Tuning a minibinder against a Flavobacterium DHH family phosphoesterase

The starting design was a 65-residue helical minibinder set against a DHH family phosphoesterase from Flavobacterium. All structures and binding effects described here came from computer models, and none is an experimental result.

Target sequence: MMTTNEIEALKELLASPKKIAIIPHRNPDGDAMGSCLGLYHFLLQKNHEVSVISPNEFPNFLAWLPDAEKVLIFEKETENCTEKLNQADIIFTLDFNALHRVGDFMQATLEKLDKTFVMIDHHQAPDNYSKFTFSDTGYGSTCEMVYHFIHQ

Starting binder: GRMTIREAFKEALENGKLTREEGVEEAKFMPAYAALFPEESLELAKEYEEFLKNNSPEEFVDYIL

Here is the predicted structure of the unmutated complex.
């Protein structure tokens, strides 16, 4: 749970254009991909430079989602994705609460970064890697949490 | 322009990119998708949410088609 002061700090951070990466867990499902692409659209509208970076390929049946073709695949474009991550001001992690959920290779890359991580997730027992932690098991989906995040 | 989430879902079901079973699982997220994607409206999200309170995901797929 974020305090009022933490929410305001995050709003202030996002008030000017930033380079942002958004990451789902490995083998992302509809909740993971929907939440990532929804946040992507919102942050683009706020003039941020935004990349969605999936650890691996998502199932073909999710390719119908708008802008799914713009998602970068870390294991296929590792150098490009790593450069995006190194340049990022903010890294959002959606639909997971522990860095191991992205797989060993991407986990090692993320652990080397000294970046601001923002967690948005509804699972139990969050790890302690994020500066801003939007974590609540009372929500039925991460998509729902992103909705509330956008409208704060 | 860009397809709306409603148009994309319907087209995917019609052309077989989504099977009916896959569409039924995705239907559960359609209110959230409608609220999150900028080409949609909160009115559409509310419509889908209300529909799914009173109807099954299977019925939702039929409603979209």
């Amino acid at each position: 749970m974020m305090t009022t002061n933490e929410i305001e700090a995050l709003k202030e951070l996002l008030a000017s254009p930033k380079k942002i990466a958004i990451i789902p867990h490995r083998n992302p499902d509809g909740d993971a991909m929907g939440s990532c692409l929804g946040l992507y659209h919102f942050l683009l509208q706020k003039n941020h430079e935004v990349s969605v970076i999936s650890p691996n390929e998502f199932p073909n049946f999710l390719a119908w989602l708008p802008d799914a073709e713009k998602v970068l695949i870390f294991e296929k474009e590792t150098e490009n994705c790593t450069e995006k991550l190194n340049q990022a001001d903010i890294i959002f992690t959606l639909d997971f609460n522990a860095l191991h959920r992205v797989g060993d290779f991407m986990q090692a890359t993320l652990e080397k970064l000294d970046k601001t991580f923002v967690m948005i997730d509804h699972h139990q027992a969050p790890d302690n890697y994020s500066k801003f932690t939007f974590s609540d098991t009372g929500y039925g989906s991460t998509c729902e949490m992103v909705y509330h995040f956008i409208h704060q | 322009g860009r397809m709306t989430i409603r148009e994309a879902f319907k087209e995917a079901l019609e052309n077989g990119k989504l099977t009916r079973e896959e569409g039924v699982e995705e239907a559960k997220f359609m209110p959230a998708y409608a609220a999150l994607f900028p080409e949609e409206s909160l009115e559409l999200a509310k419509e889908y949410e209300e529909f799914l309170k009173n109807n099954s995901p299977e019925e939702f797929v039929d409603y979209i088609l």

The binder gathered around W64, a tryptophan in a target loop, using I5, A8, F9 and A12 from its first helix, K17 and L18 from the following loop, and E26 and Y33 from its second helix. Binder R2 formed a salt bridge with target D67. Further along, binder A32, A35, L36 and L42 rested on the target helix bearing C143 and Y147, while binder F37 met target L37, H41 and P66. Each mutant was compared with the parent sequence, the best design up to that point.

Mutant 1. F9Q+L18E was predicted to be deleterious. In the parent sequence, F9 lay against target W64, and L18 against both F61 and W64. The mutant had no reliable pose, so its contacts could not be read, but polar side chains probably made poor partners for these aromatic rings.

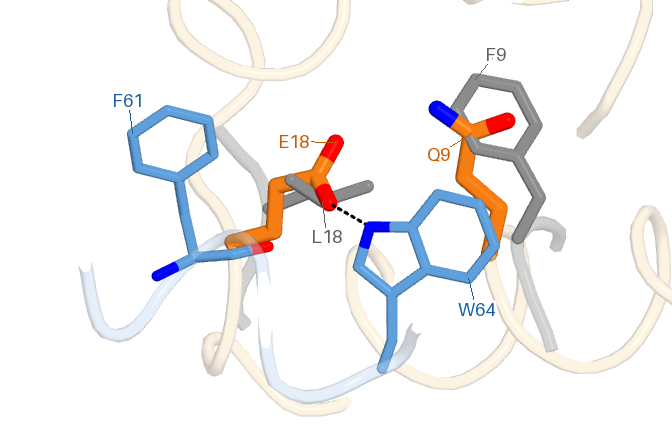
L18E and F9Q beside target F61 and W64, with old side chains in gray, new ones in orange and target residues in blue. These views use one predicted model apiece and draw its polar contacts as dashes; only those that persist from model to model count as bonds in the text.

Mutant 2. With F9L+A12N, predicted affinity fell. Both positions on the first helix still touched target W64, so no lost contact explained the drop. Leucine may have covered the ring less well, or asparagine may have been too polar for the spot.

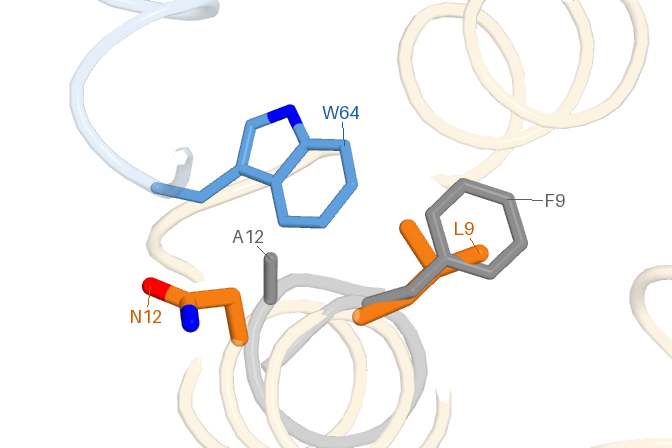
F9L and A12N next to target W64.

Mutant 3. A12L+L18F was expected to be a much weaker binder. Both original residues touched target W64, and L18 also reached F61. With both enlarged, the model found no convincing placement. The replacements were still hydrophobic, which suggested that crowding was the problem.

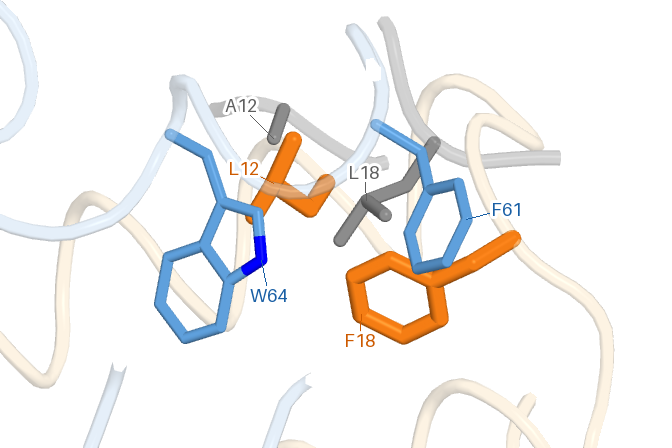
L18F and A12L near target F61 and W64, with the mutant overlaid on the parent's pose.

Mutant 4. F9Q+A12G was predicted to be strongly harmful. Two nonpolar contacts with target W64 gave way to an uncertain pose. Glutamine offers less greasy surface than phenylalanine, and glycine both removes a methyl group and tends to loosen helices, so either could have contributed.

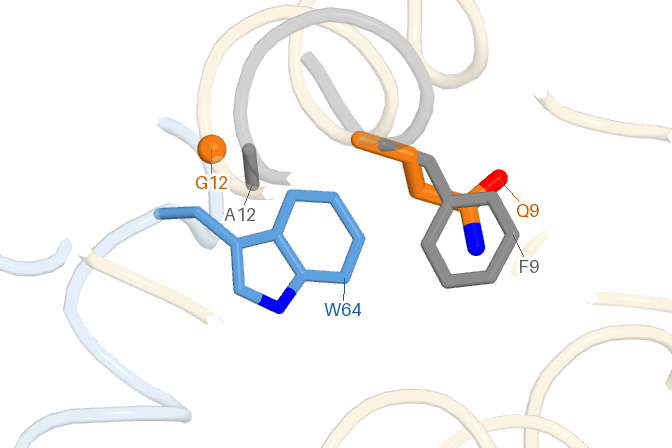
F9Q and A12G alongside target W64.

Mutant 5. E26W+P38L was predicted to destabilize the complex. E26 had leaned on target W64, and P38, in a binder loop, on target H41 and Q45. No dependable pose emerged. A second tryptophan may have been too bulky beside W64, though losing the proline could also have altered the loop.

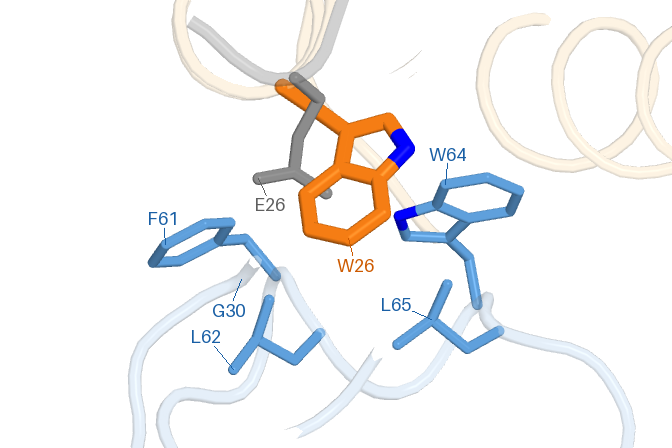
E26W among target G30, F61, L62, W64 and L65.

Mutant 6. R2Y+F9M was predicted to be neutral, and the parent sequence was kept. Y2 made no lasting contact in place of the salt bridge to target D67, and binder L36 lost touch with target G38. M9 stayed against W64. Apparently the salt bridge was dispensable here, and a flexible hydrophobic residue could stand in for F9.

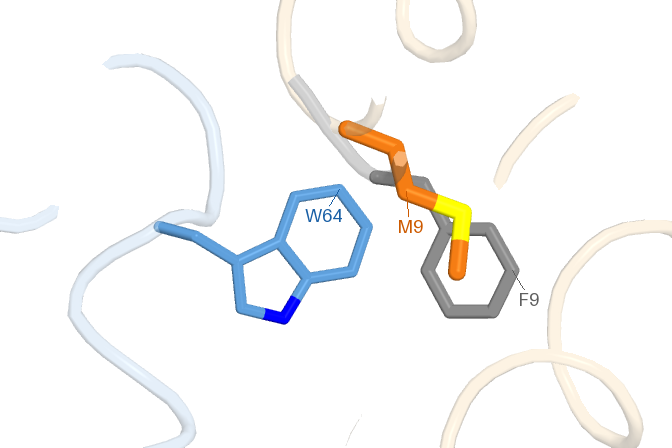
F9M against target W64.

Mutant 7. For A35I+L36I, predicted affinity rose, and this became the parent sequence. On the second helix, A35 had touched only target Y147, whereas I35 also reached E144. I36 kept the leucine's partners, target G38, C143, V146 and Y147, and binder F29 and Y33 gained packing against target G30. Fuller coverage of the target helix was a plausible cause, though neither mutation was tested alone.

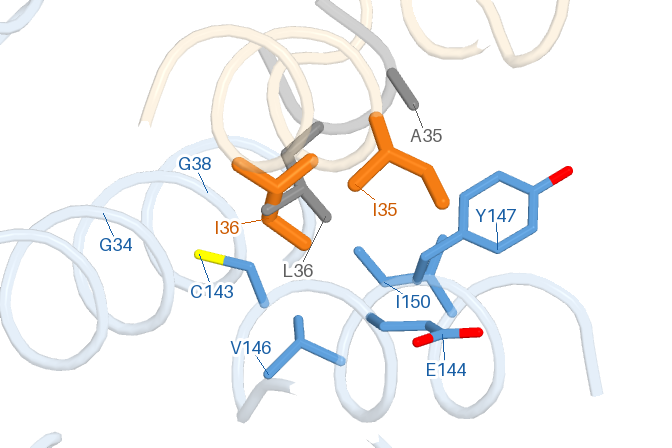
L36I and A35I with target G34, G38, C143, E144, V146, Y147 and I150.

Mutant 8. E26D+P38K was predicted to be harmless but no improvement, so it was not retained. Like E26 in the parent sequence, D26 packed against target F61 and W64 and hydrogen-bonded to W64. K38 gave up the proline's contact with target H41. New hydrogen bonds from binder E22 to target N60 and from binder Y33 to the target's G30 backbone brought no net predicted gain.

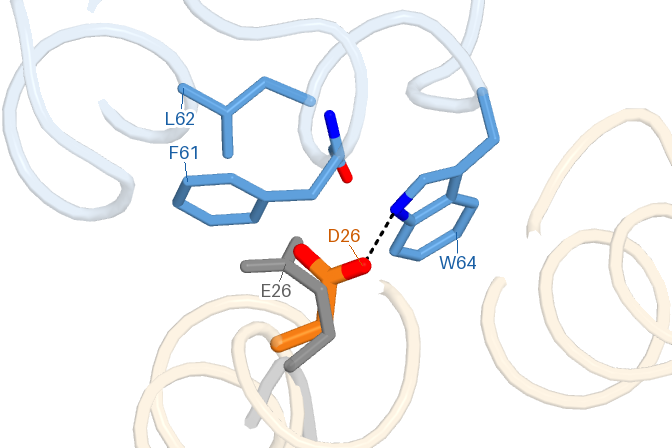
E26D beside target F61, L62 and W64.

Mutant 9. I5V+Y33R was expected to be a weaker binder. V5 kept target W64 but lost P66. Y33 had spanned target G30, G34, W64 and L65, while R33 held only G30 and W64, and binder F29 and A32 lost contacts too. A charged, flexible chain was probably a poor substitute for a ring in this largely nonpolar spot.

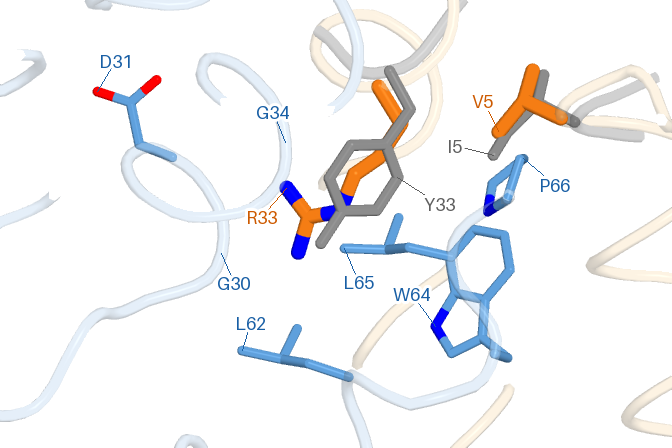
Y33R and I5V with target G30, D31, G34, L62, W64, L65 and P66.

Mutant 10. A12V+I36L+F37V was predicted to be highly deleterious. V12 still met target W64, but position 36 moved from target G38, C143, V146 and Y147 to L37 and P66, which F37 had previously covered. V37 held no steady contact, and binder K17 and E26 came away from W64. The binder seemed to have shifted. Leucine had fitted position 36 at the start, so it was unlikely to be the sole cause.

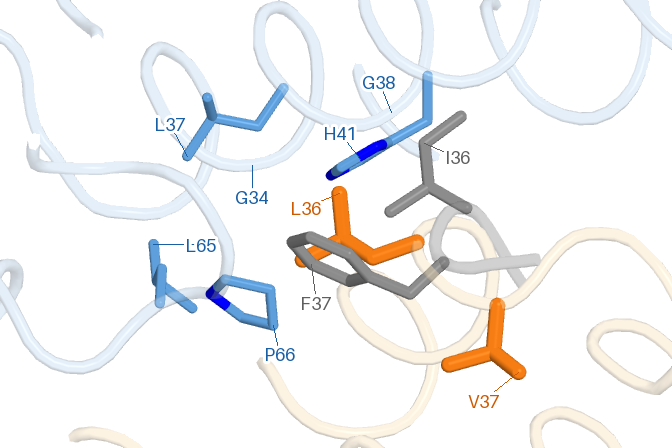
I36L and F37V near target G34, L37, G38, H41, L65 and P66, with the parent overlaid on the mutant's pose.

Mutant 11. F29I+A32T was predicted to be beneficial and became the parent sequence. I29 no longer made the phenylalanine's steady contact with target G30, T32 remained on target C143, and binder A8 picked up target P66. These changes did not clearly explain the gain, although the slightly larger threonine may have fitted C143 more snugly.

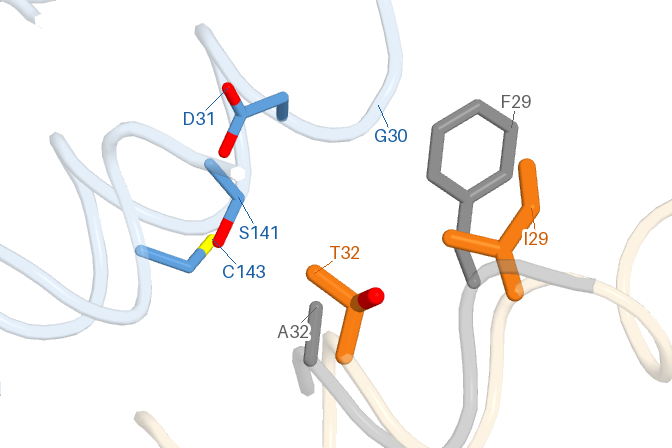
A32T and F29I near target G30, D31, S141 and C143.

Mutant 12. E26Q+F37S was predicted to stabilize the complex, and both mutations were carried forward. Q26 kept the hydrogen bond and packing with target W64, though not the F61 contact. S37 gave up the phenylalanine's contacts with target G34, L37, L65 and P66, and target Y147 exchanged binder I36 for binder S41. Lost packing hardly explained a gain; removing a charge beside W64 or letting the binder resettle might have helped.

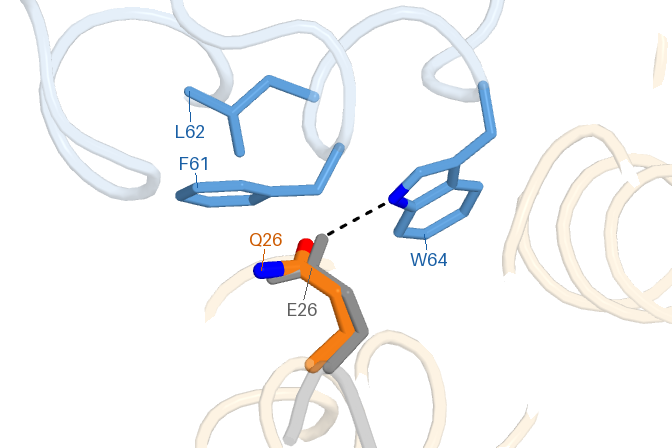
E26Q beside target F61, L62 and W64.

Mutant 13. With T4S+L18F, predicted affinity fell sharply. T4, in a loop near the binder's start, had only grazed target P66, whereas L18 sat against F61 and W64. The pose became unreliable, as in the earlier mutant containing L18F, suggesting that a rigid ring did not fit the leucine's space.

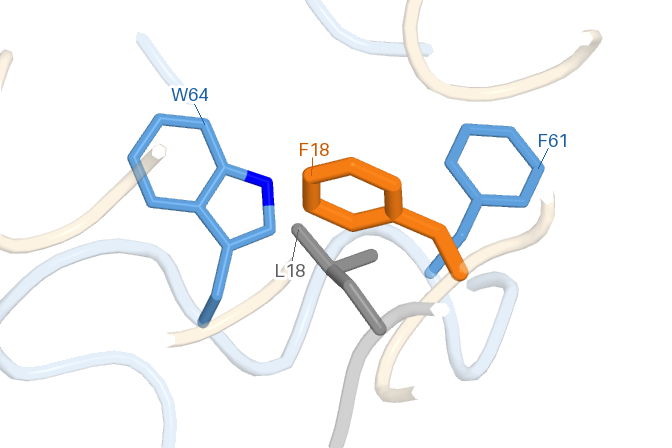
L18F next to target F61 and W64.

Mutant 14. I5V+I29Q+I35F was predicted to be helpful and became the parent sequence. V5 kept target W64 and P66, while Q29 had no stable partner where I29 had merely brushed target G30. F35 touched the same target residues as I35, namely C143, E144 and Y147. Its broad ring may have covered them better, but the three mutations were not separated.

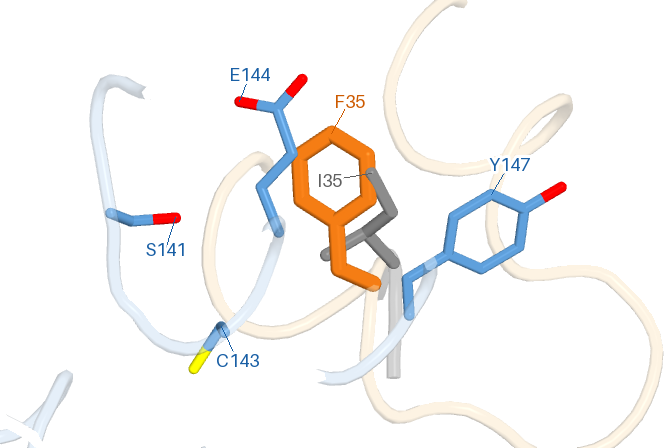
I35F against target S141, C143, E144 and Y147.

Mutant 15. A8V+P38N was predicted to destabilize the complex severely. A8 had nestled against target W64 and P66, while P38 had scarcely reached target H41. The mutant could not be placed with confidence. Since lysine had been tolerated at position 38, a branched valine crowding the target loop seemed the likelier cause.

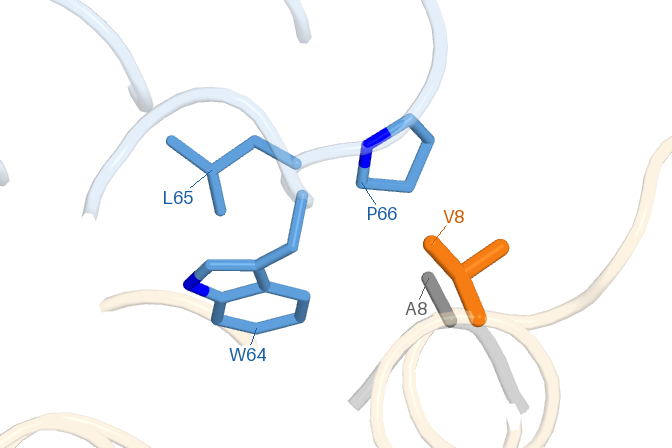
A8V near target W64, L65 and P66.

Mutant 16. V5I+K17Q was predicted to be harmful. I5 touched target W64 and P66 just as valine had. K17 had packed against target A63 and W64 and hydrogen-bonded to the A63 backbone, but Q17 kept only W64. Binder Q26 also lost target F61, and binder S41 lost target Y147. The shorter, neutral glutamine may have been unable to reach the backbone as lysine did.

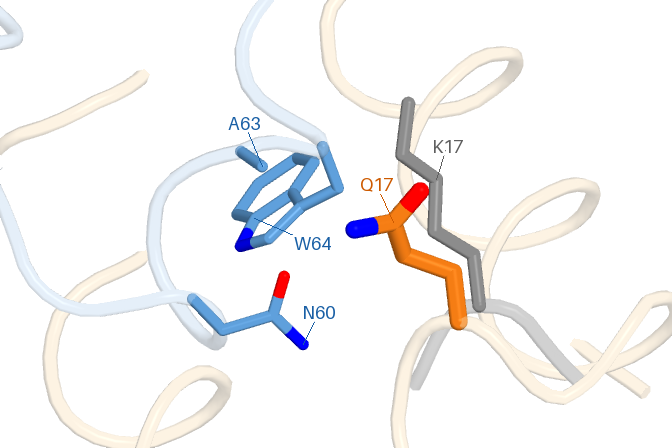
K17Q near target N60, A63 and W64.

Mutant 17. R2N+E22W+Y33G was expected to be a far weaker binder. By now R2 hydrogen-bonded to the backbones of target L37 and P66, touched H41 and paired with D67. E22 rested on target F61, and Y33 on G30, W64 and L65. No credible pose remained. Replacing tyrosine with glycine probably left a cavity, though the other two mutations could have added to the damage.

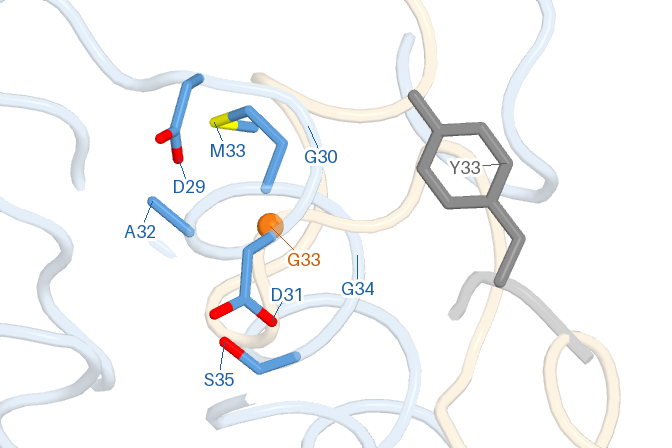
Y33G near target D29 through S35, with the mutant overlaid on the parent's pose.

Mutant 18. L18W+I36N was predicted to be strongly deleterious. L18 had packed against target F61 and W64, and I36 against target G34, G38 and C143. The mutant's placement was uncertain. Tryptophan likely crowded the first site, while asparagine brought a polar amide to a nonpolar patch at the second.

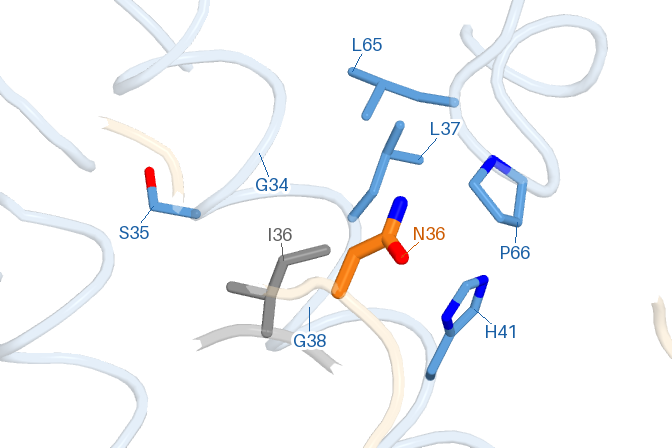
I36N with target G34, S35, L37, G38, H41, L65 and P66.

The best design was mutant 14, which differed from the start by I5V+E26Q+F29Q+A32T+A35F+L36I+F37S. It had a confidently modelled interface and was expected to be a much stronger binder than the starting design.

Final binder: GRMTVREAFKEALENGKLTREEGVEQAKQMPTYAFISPEESLELAKEYEEFLKNNSPEEFVDYIL

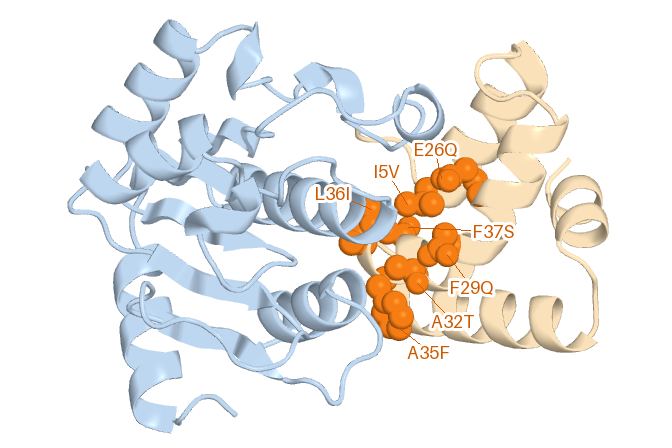
The whole final complex, with the target in pale blue, the binder in pale orange and side chains that differ from the start as orange spheres.

The predictions favored a close-fitting collar around target W64 and its neighbors F61 and P66. On the binder, that meant valine or isoleucine at 5, alanines at 8 and 12, phenylalanine or methionine at 9, leucine at 18 and tyrosine at 33. Polar residues suited the rim, with K17 reaching the target's A63 backbone and glutamine or an acidic residue at 26 hydrogen-bonding to W64. R2 made extensive contacts around target D67 in the final model, although an earlier design had tolerated its loss.

At the second patch, around target G34, G38, C143 and Y147, the predictions favored threonine at binder position 32, a large hydrophobic residue at 35 and isoleucine at 36. Positions 29 and 37 did not need aromatic rings. The changes to avoid were added bulk at 8, 12 or 18, glycine at 12 or 33, charge at 18 or 33, and polar amides at 9, 12 or 36. Because mutations always came in groups, these preferences were inferences about each position.